# Mutating a minibinder against molybdopterin-guanine dinucleotide biosynthesis protein A

The target is molybdopterin-guanine dinucleotide biosynthesis protein A from unclassified Bacteroidota, possibly a single domain of it.

Target sequence: MKHLIVKIKSVTVPELYKISILFDDGKKQTIDLESILFGPLYGPLKDAKLFKQVQVDPEVTTVVWPNGADFDPATLYNWSKYESELKERASKWL

Starting binder: MIEKLIKKYPNPPRLFLAIYQIIEKKGLDPDKYFSGINLPRGFGDPEEREKQINKLREVYEEIQ

Folding the sequences together gives this model.
Amino acid sequence: MKHLIVKIKSVTVPELYKISILFDDGKKQTIDLESILFGPLYGPLKDAKLFKQVQVDPEVTTVVWPNGADFDPATLYNWSKYESELKERASKWL
Amino acid sequence: MIEKLIKKYPNPPRLFLAIYQIIEKKGLDPDKYFSGINLPRGFGDPEEREKQINKLREVYEEIQ
């Protein structure tokens, strides 16, 4: 199965726990991450100061937070396809 | 060599992307090496993270 390869050109934080992404094909998408911010790596992102520090890593062209949390751009591009699975996996830390 | 990449990219999403780029630079077909692998959605689950890192290590070693 072919992996979707897309690149993230920019990211902004329009609201706490949401990221707005511009992909290299011109698609814009706002993704609500609140439901998946659990566990040792992603749970700390509930801290607003840390969450707002998201950047694009220019070497691999995806989002990263200062603690190393990141995403495959394909997951963000197809968020509706993956959201339920990610919520379920995150729920183990509730 | 892979340990250097894992130190730089300890979570699977960026590690995957870095290895993907290496495969492309070698003129190889990335989809051949990642076929049938259920790659990370970036969640930090320790068991799944370790499984995904091990899969990525196998791919890296295969392309050396």

Every structure and binding outcome here comes from computation, and none has been measured.

1. Mutating the binder from G to P at position 44 is predicted to be deleterious. The loop glycine brushes the target's P40, L41, Y42 and W93, while proline keeps only a faint contact with W93. Proline restricts the backbone, which may not suit this loop as it stands. The starting design remains the incumbent.

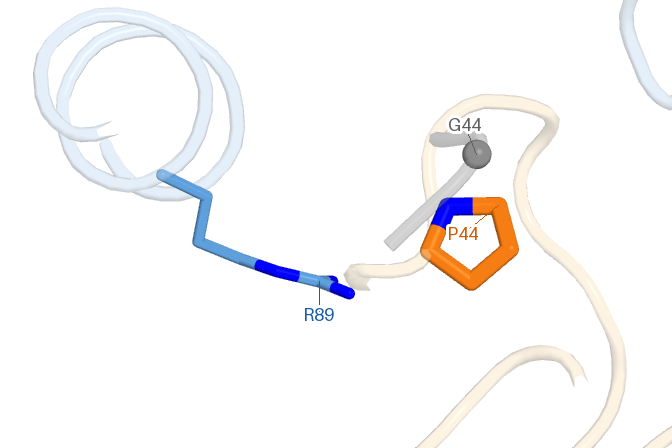
G to P at position 44 near target R89, with the old binder overlaid on the new pose (old side chain gray, new orange, target residues blue). In every panel, a dashed line is a polar contact in that particular model; the discussion ignores those that don't recur across predictions.

2. With I to Y at position 37, the binder is predicted to bind much more weakly. The loop isoleucine grazes target H3, but tyrosine finds no stable partner. The pose shifts, and the binder's K8 and Y9 lose their hold on target E59 and V60. New contacts from binder P10 to target Y82 and E85 apparently do not compensate.

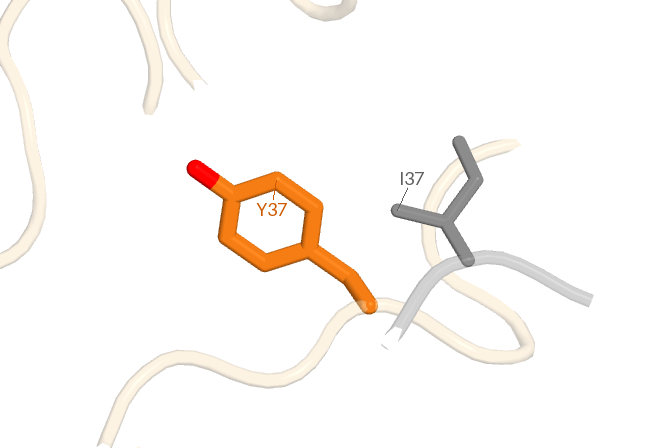
I to Y at position 37, with the old binder overlaid on the new pose and no target residue near enough to show.

3. F to L at position 16, in the second helix, is predicted to be strongly deleterious. Phenylalanine lies against target H3 and I5, whereas leucine reaches only H3. The binder's loop also loses contacts with target Y82 and Y42, so the smaller side chain may unsettle more than its own patch.

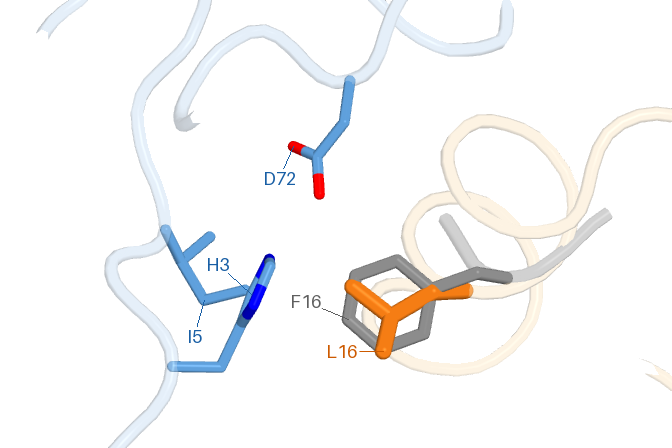
F to L at position 16, with target H3, I5 and D72.

4. This design combines K to Y at position 8, Y to L at position 20 and S to Y at position 35, and is predicted to bind far more weakly. In the incumbent, K8 forms a salt bridge with target E59, Y20 rests on I5, and S35 skims M1. Tyrosine cannot supply that salt bridge, but the variant has no reliable pose and no single mutation can be blamed.

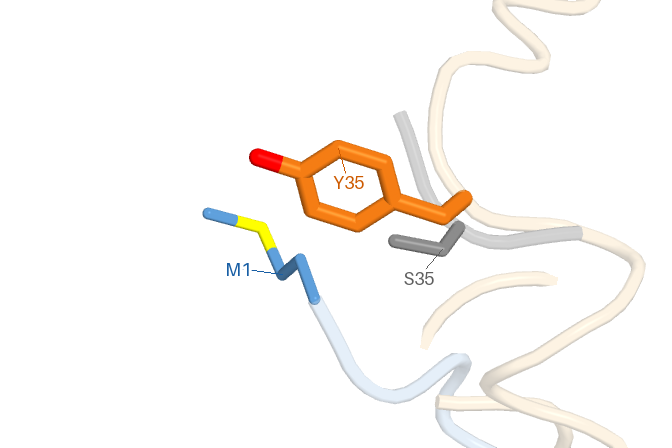
S to Y at position 35 near target M1, with the variant overlaid on the earlier pose.

5. Together, P to D at position 13, Y to N at position 20 and G to A at position 36 are predicted to be deleterious. P13 sits against target D70, F71 and D72. Aspartate keeps the latter two and hydrogen-bonds to the D72 backbone, but brings a negative charge close to D70. N20 hardly reaches target I5, and position 36 has no lasting contact either way. Repulsion and lost packing are both plausible causes.

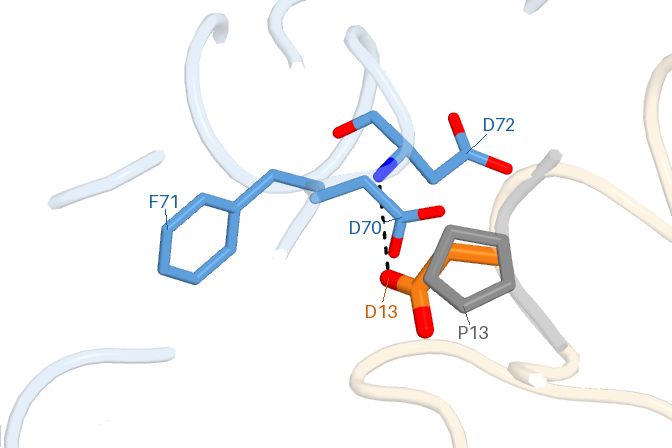
P to D at position 13, with target D70, F71 and D72.

6. Weaker binding is predicted for L to Y at position 17, R to G at position 41 and F to Y at position 43. Y17 keeps leucine's contacts with target V60, T62 and P73, adding I5 and a hydrogen bond to the V6 backbone. G41 trades target T75 and Y82 for a backbone hydrogen bond to R89. Position 43 leaves target L86, R89 and A90 for Y42, F71 and a hydrogen bond to the D72 backbone. The new bonds may not repay the packing given up.

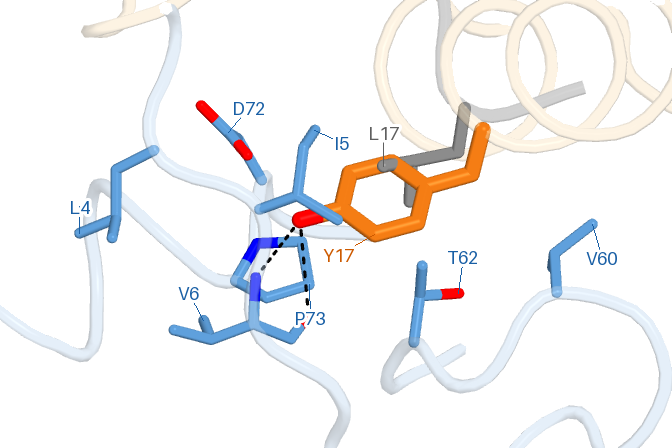
L to Y at position 17, with target residues including I5, V6, V60, T62 and P73.

7. I to F at position 37 is predicted to be deleterious. Like tyrosine, phenylalanine makes no persistent target contact, and the pose moves, pulling binder K8 and Y9 from target E59 toward R89. Both aromatics displace the binder, which suggests that isoleucine helps shape the loop.

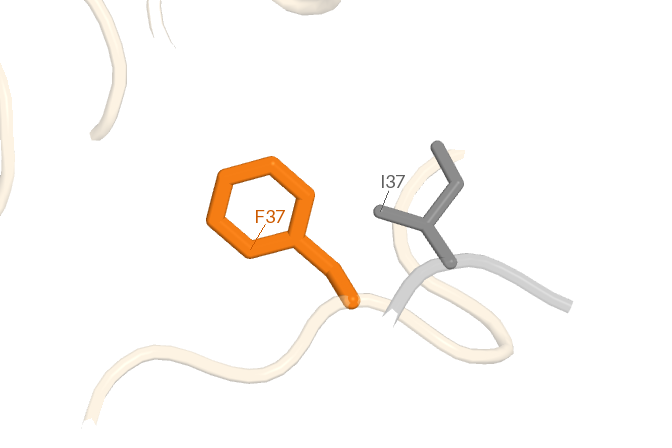
I to F at position 37, with the old binder overlaid on the new pose and no target residue in range.

8. The mutation L to F at position 39 is predicted to be neutral, and the incumbent stays. The loop leucine touches target H3, while phenylalanine has no consistent partner. That contact appears dispensable.

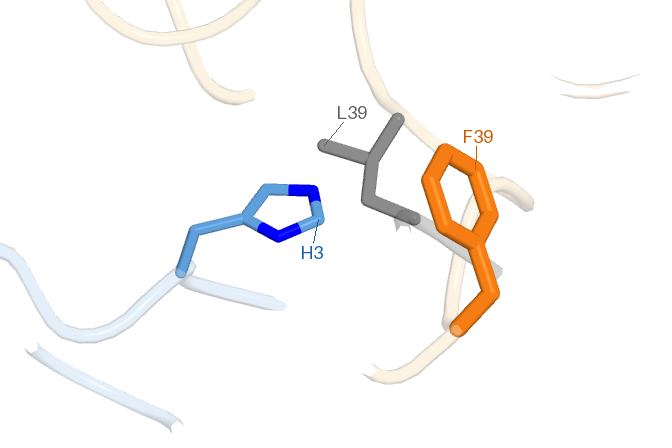
L to F at position 39, with target H3.

9. For P to R at position 13, the prediction is much weaker binding. Proline's fit against target D70, F71 and D72 gives way to an uncertain pose. A positive charge might seem a good match for two aspartates, but arginine may be too long for the space.

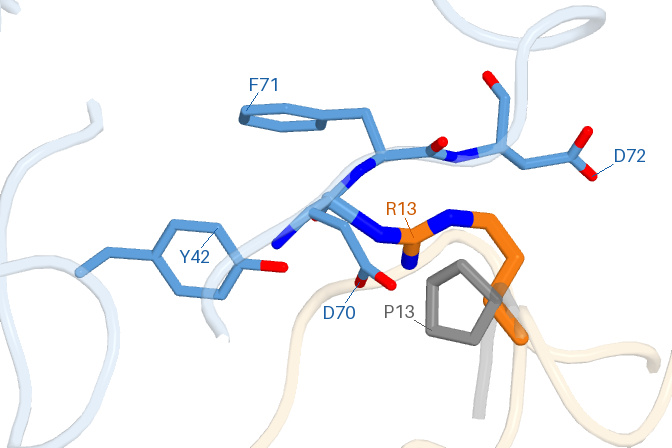
P to R at position 13, with target Y42, D70, F71 and D72.

10. P to K at position 13 is predicted to be strongly deleterious, again with no trustworthy pose. Neither charge has helped here. The likely requirement is proline's compact ring, which fits against target D70 to D72 and suits the start of a helix.

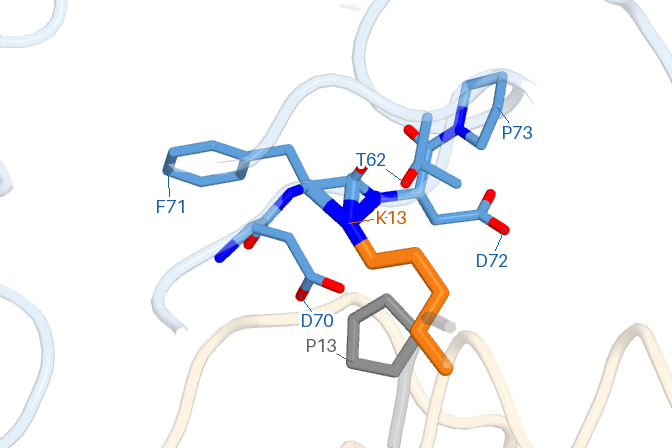
P to K at position 13, with target T62, D70, F71, D72 and P73.

11. Changing R to H at position 14 is predicted to weaken binding greatly. From the second helix, arginine lies along target V60, T62 and V64 and forms salt bridges with D57 and D70. Histidine keeps the same neighbors but offers hydrogen bonds in place of the salt bridges. Since histidine is mostly uncharged at neutral pH, this acidic site probably needs a full positive charge.

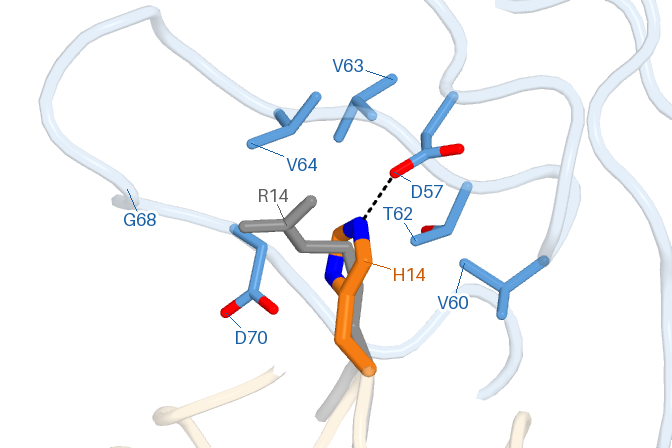
R to H at position 14, with target residues including D57, V60, T62, V64 and D70.

12. F to R at position 16 is predicted to be deleterious. Arginine hydrogen-bonds to target H3 and forms a salt bridge with D72, but gives up phenylalanine's packing against H3 and I5. As with leucine, binder G42 loses its hydrogen bond to target Y42. Both results suggest that an aromatic ring seats the binder better.

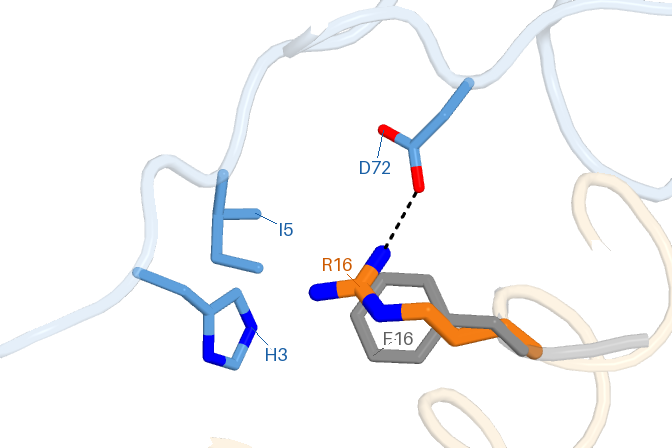
F to R at position 16, with target H3, I5 and D72.

13. The design with F to L at position 43 is predicted to bind more weakly. Leucine keeps target L86 but exchanges R89 and A90 for I36 and Y42. Binder N11 also loses its hydrogen bonds to target Y42 and D70. The smaller side chain may fill this largely hydrophobic region less well, disturbing the polar contacts nearby.

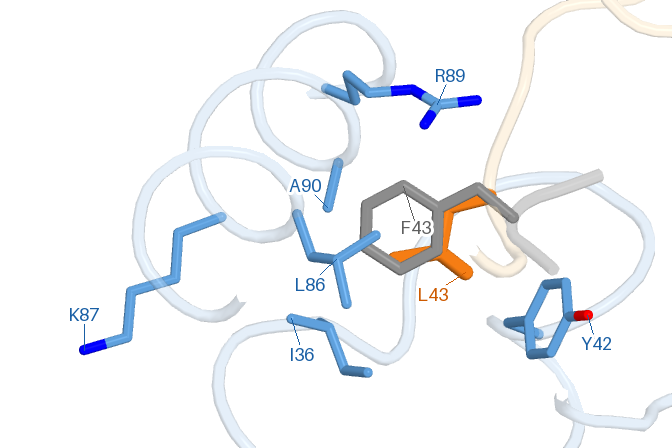
F to L at position 43, with target residues including I36, Y42, L86, R89 and A90.

14. The combination of K to E at position 4, F to L at position 34 and P to I at position 40 is predicted to be beneficial, and becomes the incumbent. Position 4 stays off the interface, and L34 gives up phenylalanine's contacts with target H3. Where P40 only brushes target D72 and T75, I40 nestles against T75, Y82, E85 and L86. Binder R41 moves from target Y82 to R89, and F16 loses I5. The added hydrophobic packing at position 40 is an appealing explanation, but no design isolates it.

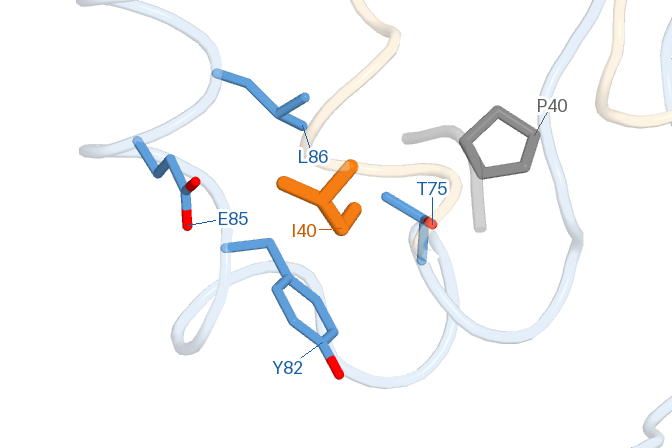
P to I at position 40, with target T75, Y82, E85 and L86 and the old binder overlaid on the new pose.

15. R to G at position 41 is predicted to be neutral and is not kept. Arginine leans on target R89 and hydrogen-bonds to it through the backbone, while glycine makes only glancing contact. Binder D45 gains a salt bridge with target K92. The arginine side chain seems to contribute little overall, perhaps because it faces another positive charge.

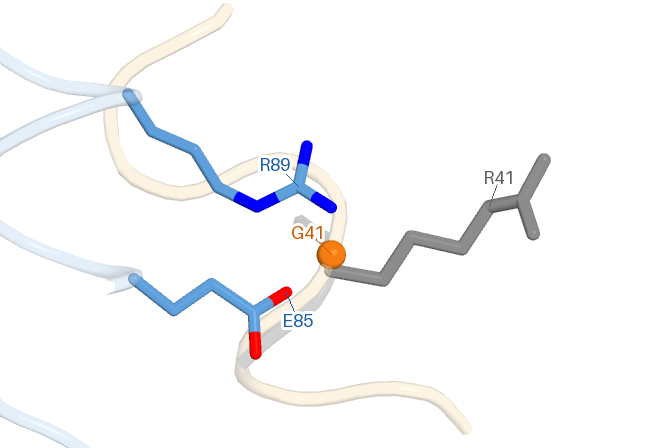
R to G at position 41, with target E85 and R89.

16. Y to F at position 9, I to H at position 40 and F to A at position 43 are jointly predicted to be strongly deleterious. F9 still touches target V60 but lacks the hydroxyl that bonds to E59. H40 keeps target T75 and Y82 and hydrogen-bonds to E85, but loses L86. F43 now spans target I36, Y42, F71, L86 and A90, of which alanine retains only Y42. Lost hydrophobic contact probably matters, though each mutation's share is unknown.

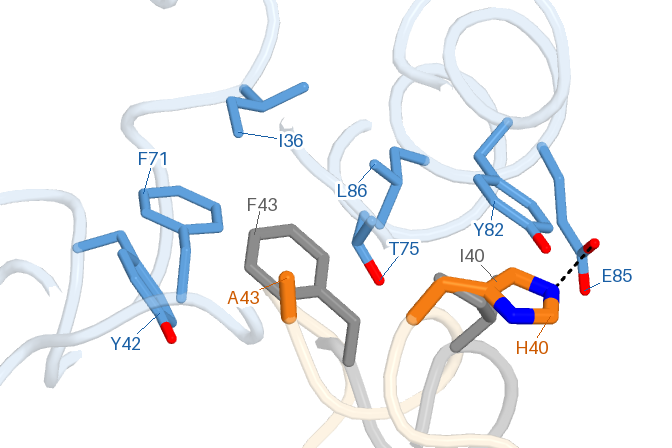
I to H at position 40 and F to A at position 43, with target residues including Y42, F71, Y82, E85 and L86.

17. G to P at position 44, now on the updated incumbent, is predicted to bind more tightly and is carried forward. Glycine offers a backbone hydrogen bond to target W93, whereas proline presses against Y42, R89, A90 and W93. Binder D45 and P46 gain contacts with target W93 and P40, respectively. The same mutation is unfavorable in design 1, so the mutations from design 14 presumably position the loop where proline can fit.

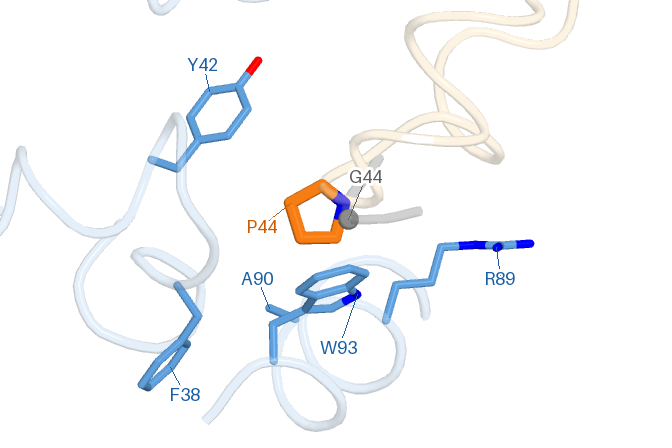
G to P at position 44, with target F38, Y42, R89, A90 and W93.

18. G to A at position 42 is predicted to be beneficial, giving a new incumbent. Neither residue holds a target contact here. Next door, binder F43 picks up target A90, while R41 stops leaning on R89. These small changes hardly explain the gain, although alanine may steady the loop by limiting its flexibility.

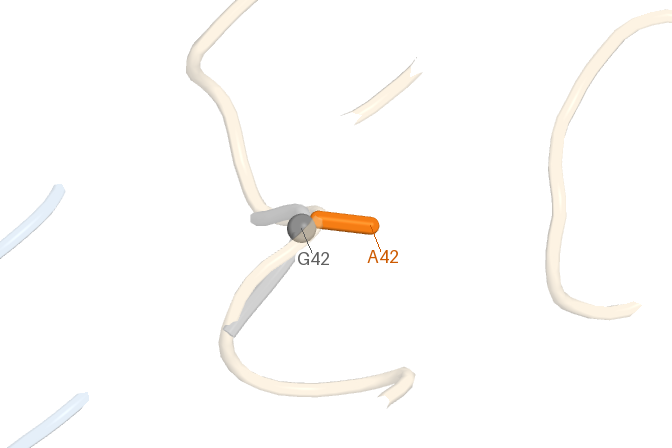
G to A at position 42, with no target residue close enough to show.

19. P to F at position 13, L to I at position 17 and L to I at position 39 are together predicted to bind far more weakly. In the incumbent, P13 meets target D70 to D72, L17 meets V60, T62 and P73, and L39 meets D72. The variant has no dependable pose. Crowding at position 13 would fit the earlier results, but either isoleucine could also contribute.

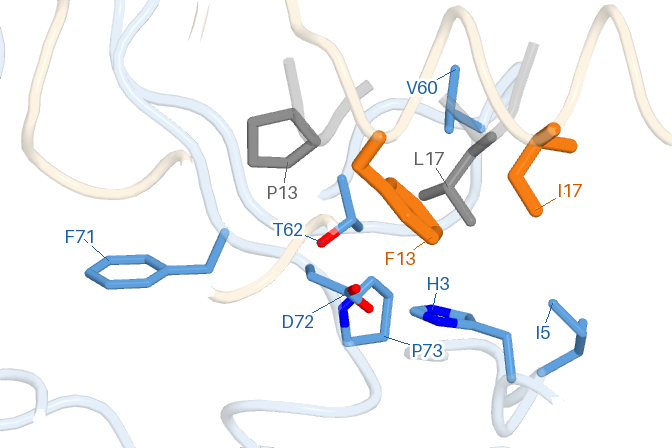
P to F at position 13 and L to I at position 17, with target residues including V60, T62, F71, D72 and P73.

The best binder is design 18, which has a confidently modeled interface and is predicted to bind much more tightly than the start. It carries K to E at position 4, F to L at position 34, P to I at position 40, G to A at position 42 and G to P at position 44.

Final binder: MIEELIKKYPNPPRLFLAIYQIIEKKGLDPDKYLSGINLIRAFPDPEEREKQINKLREVYEEIQ

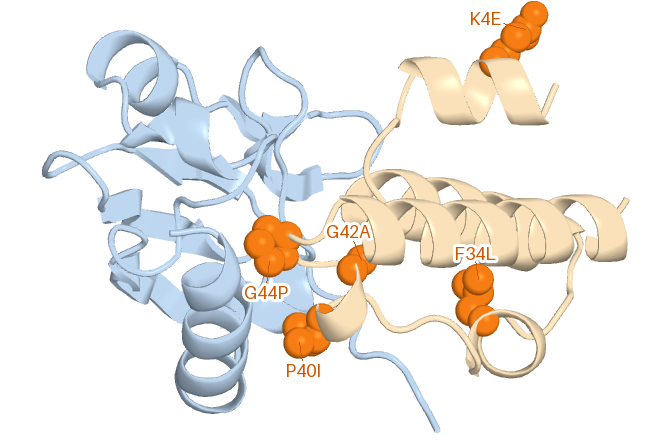
The final complex, with the target pale blue, the binder pale orange and the mutated side chains as orange spheres.

The predictions favor a binder that holds two parts of this target. On the second helix, they favor compact P13 against target D70 to D72, positively charged R14 between D57 and D70, and aromatic F16 beside H3. Binder K8 and Y9 at target E59, N11 at Y42 and D70, and L17 at V60, T62 and P73 complete this side, though none is tested alone.

In the loop, the predictions favor hydrophobic side chains: F43 among target I36, Y42, F71, L86 and A90, and, with less direct evidence, I40 against Y82 and L86. Proline at position 44, beside target W93, helps only after the mutations of design 14, and alanine at position 42 helps in that setting. Positions 39 and 41 each tolerate a substitution. The changes to avoid are charged or bulky residues at position 13, loss of the charge at 14, aromatics at 37, and replacement of phenylalanine at 16 or 43.